# Side-chain swaps in a nanobody against a pentapeptide repeat protein

The target is a pentapeptide repeat-containing protein from Oscillatoriales.

Target sequence: MEYIYLTSTELLERYKAGERNFAGIGLKRPSKAGILLKDVDLSGIDLSRANLIGIGLERINLNGAKLQGTWLYNSFLRDVNLSHANLSNANLRRCIWSGVDLSHALMNGTILFESTLRDANLAYTDFEQALLIRSTLRGAINIEHCRMWGAFVLHLFMPDGTVDEGPRFVNYPQCNEQLR

Starting nanobody, numbered sequentially along the chain: QVQLQESGGGLVQPGGSLRLSCAASGFTVRDSLMYWVRQAPEKGLEWVSTIDPGEDTTYYKDSVKGRFTVSRDNAKNTLYLQMNSLKPEDAAQYYCAKLERRRLRGTGGYRLTDYRGQGTQVTVSS

The predicted pose of the binder on its target:
């Protein structure tokens, strides 16, 4: 399956014109590594199943974005608002994210493999059935409010830096045991 | 339908080597996230190593890194664990496992589950 690729300029122009459906597109990277987009509002954008491999984003508003099945591996996100976003089944292998707001995000079935979600806000984040493998949540806040039913955990650094070695499937009683 | 059969365990002296095999049927080893766990008497399950189907990336518990190697032979549909420089603390029942992500009918949701074989015993005597 080939992607139709857009430049960041083309994406922003169409978004400003009112377009929200960019499902299945690829986003062209510049020849140099680094931040592709910063300080822009893309709230409510539909990038489901998009090819965003290796993308760099800084201070982007992606509130309520549709990112189901999106390819985000090798991505670098800093201070991005993903609150209420849908990341179900997204591929987050080898991502490096810091300061990302994932409050109320859907991350059902998301693949987090060798990834960093440092200093994330996890309030009411839904990780049900996610793969949480060899990744770190160091510095994350509000993890006690997230859901992890049926997630698979293996060598996961918790917000306080301790390691959940696994392998184990998370169930509801284990997620809430700290409240007793 | 999914079946896993471990073999290759046995008695070995400290410093010795063993190669465990995990013959698989009902699924393709190439396309599966698979891992080895072990259980010593009166202890819980302990993760040993994982192979990710993507780029055949392998991961190891720190205490076995450099001594154990996980690999697979896709033609034989078999996962291996090569264990070198064995220590008394490595003695355990070893299991291979396959992680399955199954789509649920109707709503498009998913269910994660795993399958394990019966295990093979590794004993290290001094």
């Amino acid at each position: 399956m080939e992607y139709i690729y857009l430049t960041s300029t083309e994406l922003l122009e169409r978004y400003k014109a009112g377009e929200r459906n960019f499902a299945g597109i690829g986003l062209k990277r510049p020849s140099k590594a680094g931040i592709l987009l910063k300080d822009v509002d893309l709230s409510g954008i539909d990038l489901s199943r998009a090819n965003l491999i290796g993308i760099g984003l800084e201070r982007i508003n992606l509130n309520g974005a549709k990112l189901q099945g999106t390819w985000l591996y090798n991505s670098f996100l800093r201070d991005v608002n993903l609150s209420h976003a849908n990341l179900s089944n997204a591929n987050l292998r080898r991502c490096i994210w810091s300061g990302v707001d994932l409050s109320h995000a859907l991350m059902n079935g998301t693949i987090l493999f060798e990834s960093t979600l440092r200093d994330a806000n996890l309030a009411y984040t839904d990780f049900e059935q996610a793969l949480l493998i060899r990744s770190t949540l160091r510095g994350a806040i509000n993890i006690e409010h997230c859901r992890m039913w049926g997630a698979f955990v293996l060598h996961l650094f918790m917000p306080d830096g301790t390691v959940d070695e696994g392998p184990r499937f998370v169930n509801y009683p284990q997620c809430n045991e700290q409240l007793r | 339908q999914v079946q896993l059969q471990e073999s290759g365990g046995g008695l070995v002296q400290p410093g010795g080597s063993l190669r465990l095999s995990c013959a698989a049927s009902g699924f393709t080893v190439r396309d599966s996230l698979m891992y080895w766990v072990r259980q010593a008497p009166e202890k819980g399950l302990e993760w040993v190593s994982t192979i990710d189907p993507g780029e055949d990336t392998t991961y190891y518990k720190d205490s076995v890194k450099g001594r154990f190697t996980v690999s697979r032979d896709n033609a034989k549909n078999t996962l291996y664990l090569q264990m070198n420089s064995l220590k008394p603390e490595d003695a355990a029942q070893y299991y291979c496992a396959k992680l399955e992500r199954r789509r649920l009918r109707g709503t498009g949701g998913y269910r994660l589950t795993d399958y394990r074989g019966q295990g093979t015993q590794v004993t290290v005597s001094s």

All structures and outcomes here are computed predictions, and none comes from an assay.

1. G54D gives a side chain to the nanobody's Gly54, a CDR2 residue with no lasting contact with the target. The prediction is that this swap strengthens binding. Asp54 rests against target Arg93, so it probably helps by filling unused space, and its negative charge may suit that neighbor, although no salt bridge appears. This mutant becomes the template, the best design so far and the one to which new swaps are applied.

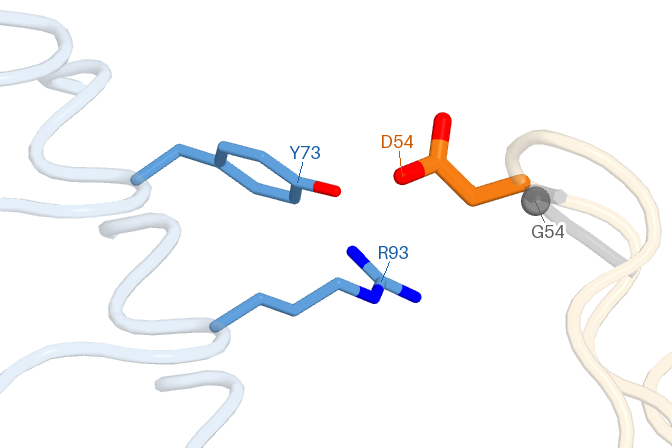
G54D beside target Tyr73 and Arg93, with the old side chain in gray, the new one in orange and target residues in blue. These views use one predicted model apiece and draw its polar contacts as dashes; the text counts only contacts that most of the models share.

2. R101L+D114W replaces two charged CDR3 residues: Arg101, which hydrogen-bonds to target Asn89, and Asp114, which lies against target Phe169. Under these swaps, predicted affinity goes down sharply. The mutant cannot be placed reliably on the target, so its contacts are unknown. Leucine cannot supply the arginine's hydrogen bond and tryptophan may be too bulky, but the two effects cannot be separated.

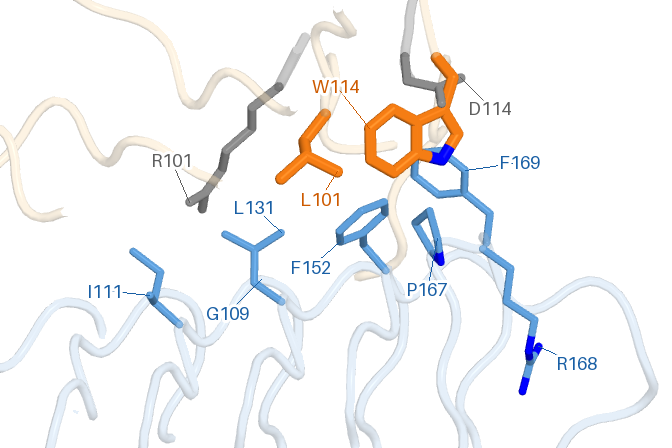
R101L+D114W laid onto the template's pose, near target Gly109, Ile111, Leu131 and Phe169.

3. L33Y enlarges Leu33 in CDR1, which touches target Phe113. The computed outcome for engagement of the target is a loss. No dependable model of the complex emerges to explain it. One possibility is that the space beside Phe113 accepts a leucine but not a longer, rigid ring with a polar tip.

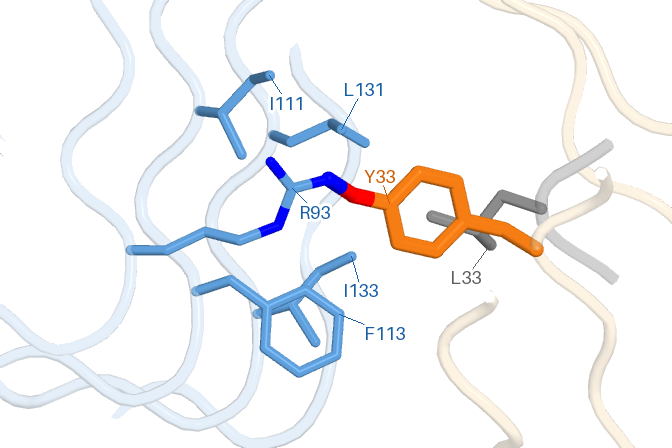
L33Y with target Arg93, Ile111, Phe113, Leu131 and Ile133.

4. D54Y+Y59L alters CDR2 at Asp54, which touches target Arg93, and at Tyr59, which lies against target Phe113, Glu114 and Arg134. The pair is expected to strengthen binding greatly. Tyr54 keeps the Arg93 contact and also reaches target Trp71 and Tyr73, plausibly good partners for an aromatic ring. Leu59 retains the old tyrosine's neighbors. Nearby, binder Thr57 meets target Phe113 and the backbone of binder Tyr60 hydrogen-bonds to target Arg134, while binder Trp47 loses touch with that arginine. This mutant alone cannot apportion the gain, and both swaps enter the template.

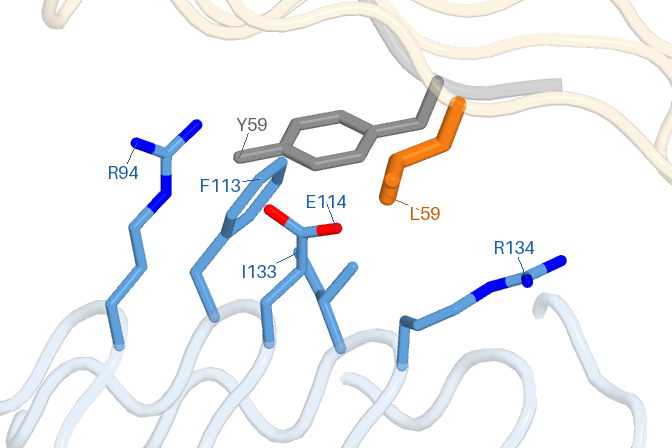
Y59L with target Phe113, Glu114 and Arg134.

5. L59Y returns tyrosine to the place where Leu59 touches target Phe113, Glu114 and Arg134, leaving binder Tyr54 in place. Under this swap, modelled affinity goes down. Tyr59 has the same partners, but binder Thr57 loses target Phe113, and added contacts from binder Trp47 and Tyr110 do not compensate. Leucine therefore contributes in its own right, perhaps because its smaller size lets CDR2 settle closer to the target. The template keeps Leu59.

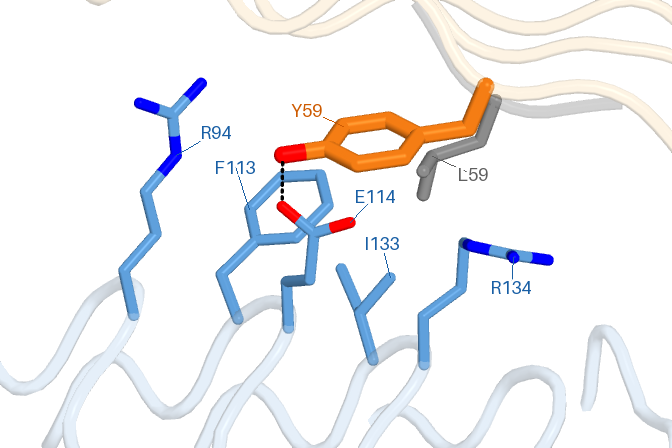
L59Y with target Phe113, Glu114 and Arg134.

6. Y35R puts a positive charge in place of Tyr35, a CDR1 residue resting on target Phe152 and Pro167. The predicted result is a large loss of engagement. The mutant has no well-defined position on the target. A likely reason is that these nonpolar rings suit a tyrosine but offer little compensation for drawing a charged group out of water.

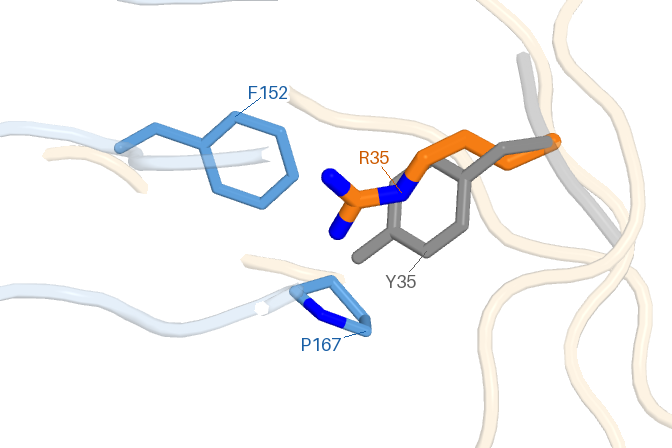
Y35R laid onto the template's pose, beside target Phe152 and Pro167.

7. R101I+Y110L changes two CDR3 residues. Arg101 hydrogen-bonds to target Asn89 and to the backbone of target Gly109, while Tyr110 only grazes target Asn89 and Gln129. The prediction is that the pair weakens binding. Ile101 just reaches target Leu131, and Leu110 makes only faint contacts with target Asn89, Gly109 and Gln129. Loss of the arginine's hydrogen bonds is a plausible cause, though Y110L may share the responsibility.

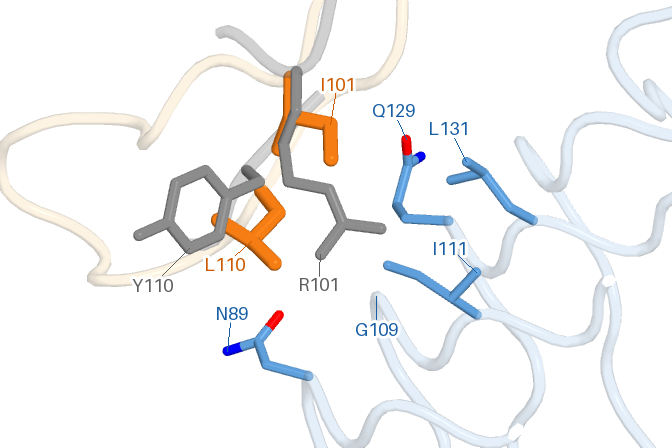
R101I+Y110L with target Asn89, Gly109, Gln129 and Leu131.

8. T50E+Y110F alters two lightly engaged residues: Thr50 in CDR2 brushes target Phe113 and Leu154, and Tyr110 brushes target Asn89 and Gln129. With these swaps, computed affinity falls steeply, and the bound arrangement becomes uncertain. A glutamate beside two hydrophobic side chains seems more disruptive than the removal of a tyrosine hydroxyl, but neither swap is tested alone.

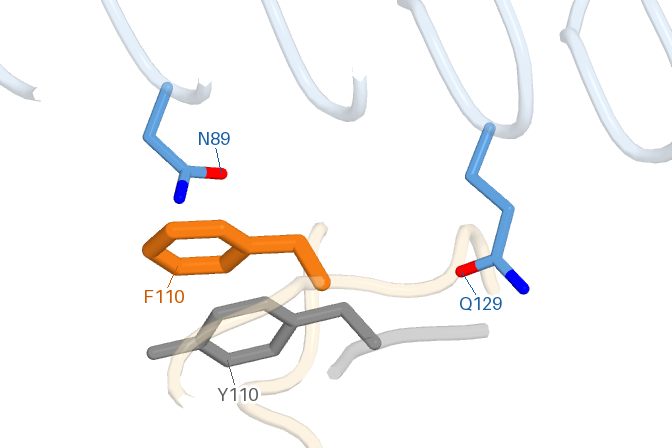
Y110F with target Asn89 and Gln129.

9. Y54K+R101E removes the ring that touches target Trp71, Tyr73 and Arg93, and reverses the charge of binder Arg101, the hydrogen-bond partner of target Asn89 and Gly109. The modelled outcome for engagement is a heavy loss. There is no trustworthy complex to inspect, and either swap could be responsible. Lysine would bring a positive charge toward target Arg93, and glutamate cannot donate hydrogen bonds as arginine does.

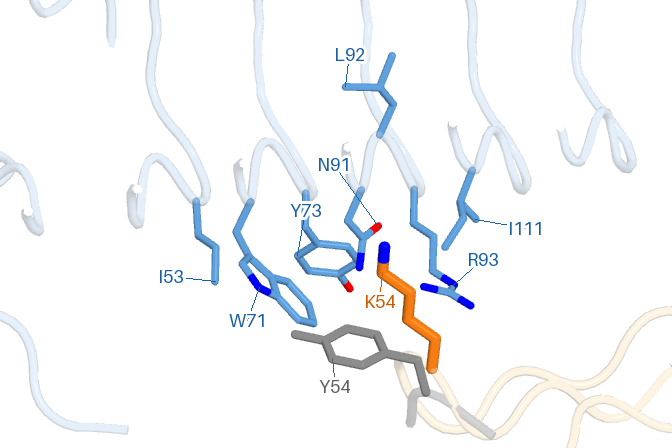
Y54K laid onto the template's pose, near target Trp71, Tyr73 and Arg93.

10. L59F+R111L replaces Leu59, which sits against target Phe113, Glu114 and Arg134, and Arg111 in CDR3, which skims target Gln129 and Trp149. These swaps are expected to weaken binding. Phe59 keeps Glu114 and Arg134 but misses Phe113, and Leu111 only skims Gln129. Binder Thr57 also loses Phe113, and binder Tyr60 loses its backbone bond to Arg134, although binder Trp47 and Tyr110 gain contacts. The pattern again suggests that a ring at position 59 unsettles CDR2, while the share due to R111L is unknown.

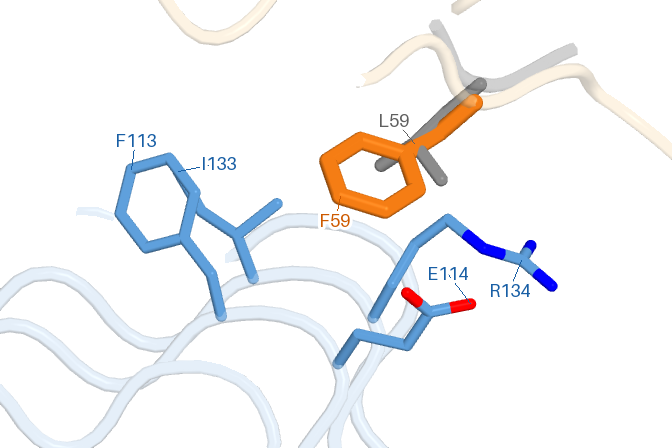
L59F with target Phe113, Glu114, Ile133 and Arg134.

11. Y35K+D52I exchanges Tyr35, which lies on target Phe152 and Pro167, and Asp52 in CDR2, which forms a salt bridge with target Arg93 and touches target Phe113. Under this pair, predicted affinity drops a long way. No reliable binding geometry is found. Isoleucine cannot form the salt bridge, and lysine, like arginine in mutant 6, would face a nonpolar patch, so both swaps may contribute.

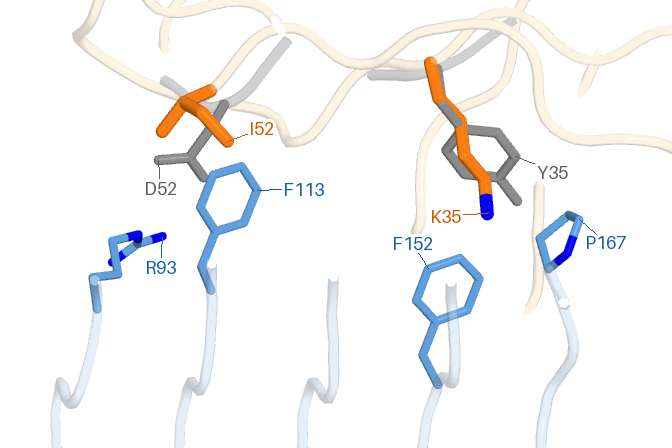
Y35K+D52I laid onto the template's pose, with target Arg93, Phe113, Phe152 and Pro167.

12. L112I moves the branch point of Leu112, a CDR3 residue that touches target Gln129, Leu131 and Phe169 and hydrogen-bonds to Gln129 through its own backbone. The computed outcome for engagement is essentially no change. Ile112 preserves these interactions and adds target Ala130. Elsewhere, binder Tyr110 gains target Asn89 while binder Leu99 loses target Leu131. The two isomers appear to do much the same job, and the template retains leucine.

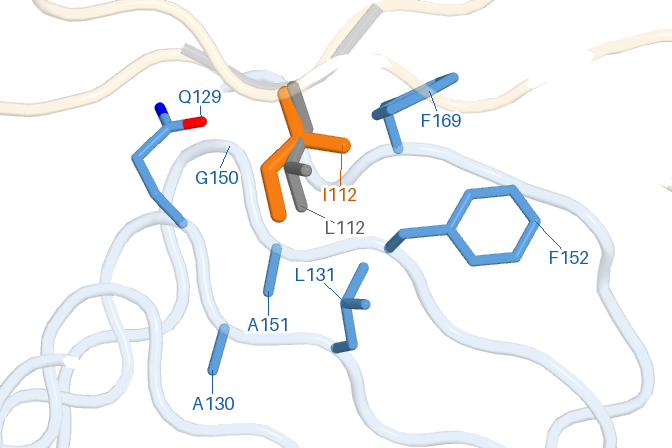
L112I with target Gln129, Ala130, Leu131 and Phe169.

13. R101S shortens binder Arg101, which hydrogen-bonds to target Asn89 and the backbone of target Gly109. The prediction is that binding weakens. Ser101 makes no persistent contact with the target, and binder Leu33 loses target Phe113, though binder Tyr110 gains a backbone bond to target Gln129. This single swap isolates the value of the arginine. Polarity alone seems insufficient, since serine can donate a hydrogen bond but lacks the reach.

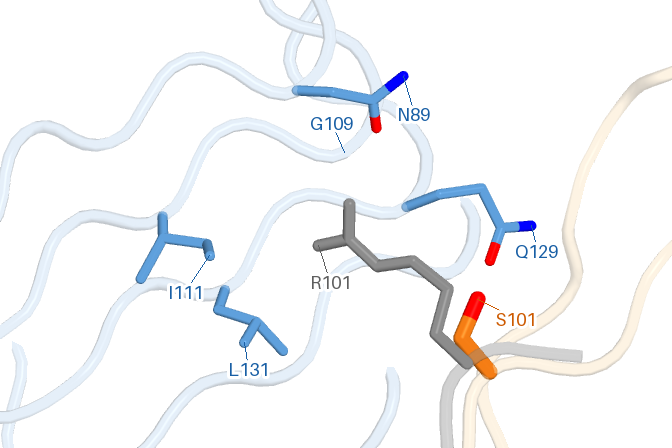
R101S with target Asn89, Gly109, Ile111 and Leu131.

14. L112N puts a polar amide where Leu112 meets target Gln129, Leu131 and Phe169. Under this swap, modelled affinity holds about steady. Asn112 gives up Leu131 but keeps Phe169 and its own backbone bond to Gln129, and it adds hydrogen bonds to the backbone of target Gln129 and Gly150. Binder Arg101 trades its bond to target Asn89 for contact with Leu131. The new polar interactions may offset what is lost, and the template is unchanged.

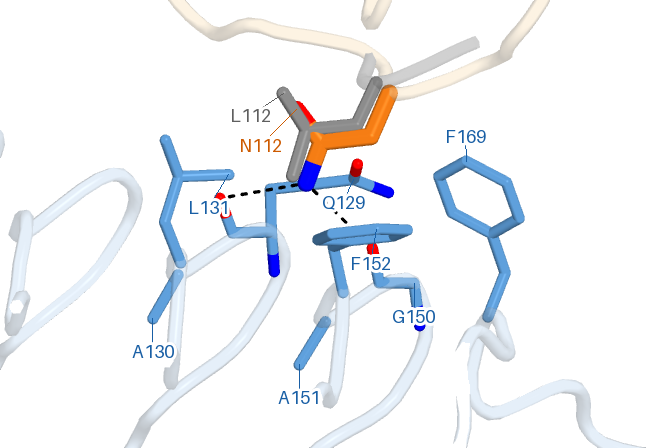
L112N with target Gln129, Leu131, Gly150 and Phe169.

15. Y35W+L59W installs tryptophan in place of both Tyr35, next to target Phe152 and Pro167, and Leu59, next to target Phe113, Glu114 and Arg134. The predicted effect on engagement is a large loss. The nanobody's placement is too uncertain for contacts to be read. Crowding at position 59 would agree with the results for tyrosine and phenylalanine, but whether position 35 tolerates tryptophan remains open.

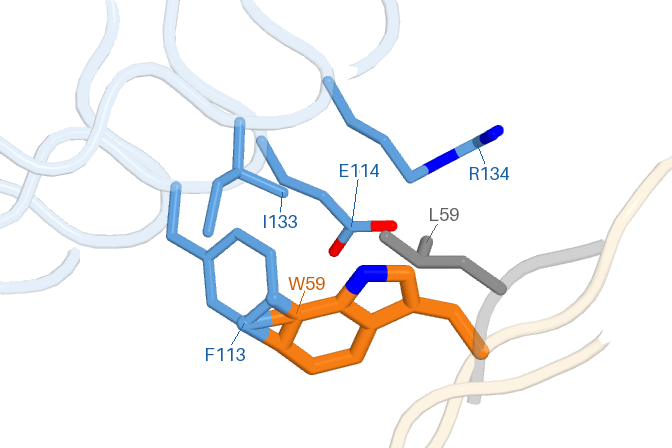
L59W with target Phe113, Glu114, Ile133 and Arg134.

16. E55W replaces Glu55 in CDR2, which hydrogen-bonds to target Tyr73 and forms a salt bridge with target Arg94. The swap is expected to weaken binding. Trp55 leans on Tyr73 but makes neither polar interaction, and binder Leu99 loses target Leu131. Aromatic contact apparently does not repay the loss of the carboxylate, even though a ring is accommodated next door at position 54.

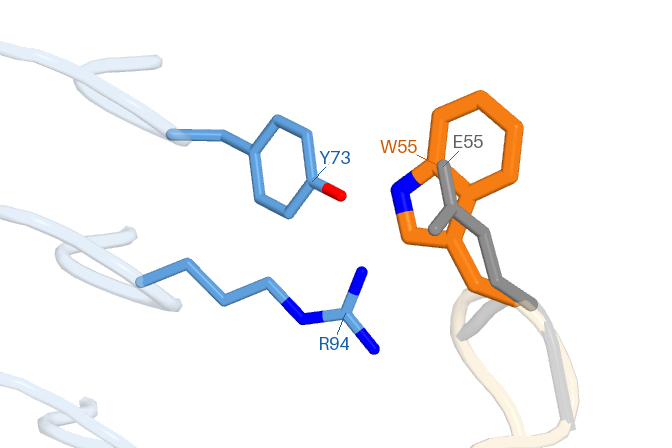
E55W with target Tyr73 and Arg94.

17. G109R adds a long, basic side chain at the binder's own Gly109, a CDR3 residue with no consistent target contact. Under this swap, predicted affinity goes up. Arg109 lies against target Asn108 and forms salt bridges with target Asp126 and Glu128, which probably outweigh repulsion from nearby target Arg147. Binder Arg101 also gains target Ile111 and Leu131, and binder Tyr110 hydrogen-bonds to target Asn89, suggesting a better-seated loop. The swap joins the template.

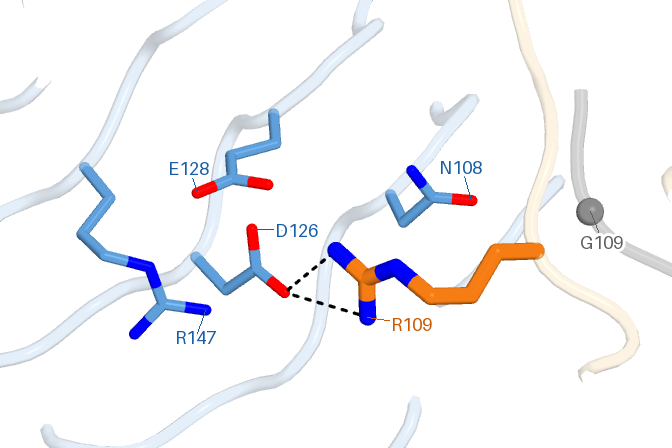
G109R with target Asn108, Asp126, Glu128 and Arg147.

18. L59Y+R109P changes Leu59, which touches target Phe113, Glu114 and Arg134, and Arg109, which touches target Asn108 and pairs with target Asp126 and Glu128. The computed outcome for engagement is a severe loss. Tyr59 keeps the same partners, but binder Thr57 again loses Phe113. Pro109 touches only target Asn171, and binder Arg101 and Tyr110 both lose their hydrogen bonds to target Asn89. Because L59Y alone costs less in mutant 5, losing the salt bridges and stiffening the loop with proline probably add to the penalty. The template stays as it is.

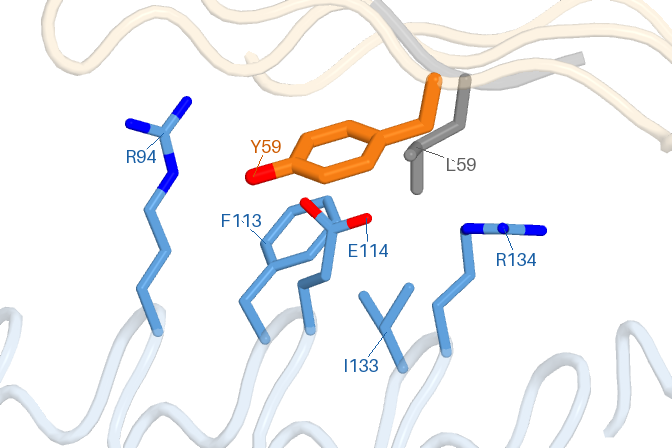
L59Y with target Arg94, Phe113, Glu114 and Arg134.

The best design overall is mutant 17, which carries G54Y+Y59L+G109R relative to the starting nanobody. It is predicted to bind far better than the start, and its interface is modelled with confidence.

Final sequence: QVQLQESGGGLVQPGGSLRLSCAASGFTVRDSLMYWVRQAPEKGLEWVSTIDPYEDTTLYKDSVKGRFTVSRDNAKNTLYLQMNSLKPEDAAQYYCAKLERRRLRGTGRYRLTDYRGQGTQVTVSS

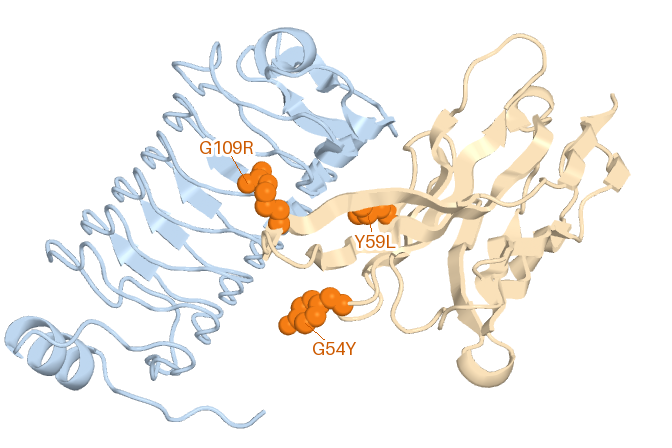
The final complex, with the target in pale blue, the binder in pale orange and the side chains changed by G54Y+Y59L+G109R as orange spheres.

The predictions favor a binder that covers the target's hydrophobic strand residues, notably Phe113, Leu131, Phe152 and Phe169, while making polar interactions with the adjoining loops. In CDR2, they favor a tyrosine at position 54 against target Trp71, Tyr73 and Arg93, and a leucine at 59 beside target Phe113. Acidic residues flank the tyrosine: Asp52 pairs with target Arg93, although it is never swapped alone, and Glu55 hydrogen-bonds to target Tyr73. In CDR1, Tyr35 supplies an uncharged ring for target Phe152.

In CDR3, the predictions favor arginine at 101, to reach target Asn89 and the backbone of target Gly109, and at 109, to pair with target Asp126 and Glu128. Binder Leu99 and Leu112 cover the hydrophobic strands. Position 112 is tolerant, accepting isoleucine or asparagine with its backbone bond to target Gln129 intact.

Single swaps argue against tyrosine at binder positions 33 and 59, arginine at 35, tryptophan at 55 and a short side chain at 101. With less certainty, paired swaps also argue against other rings at 59, lysine at 35 or 54, glutamate at 50, hydrophobic or acidic residues at 101, and proline at 109.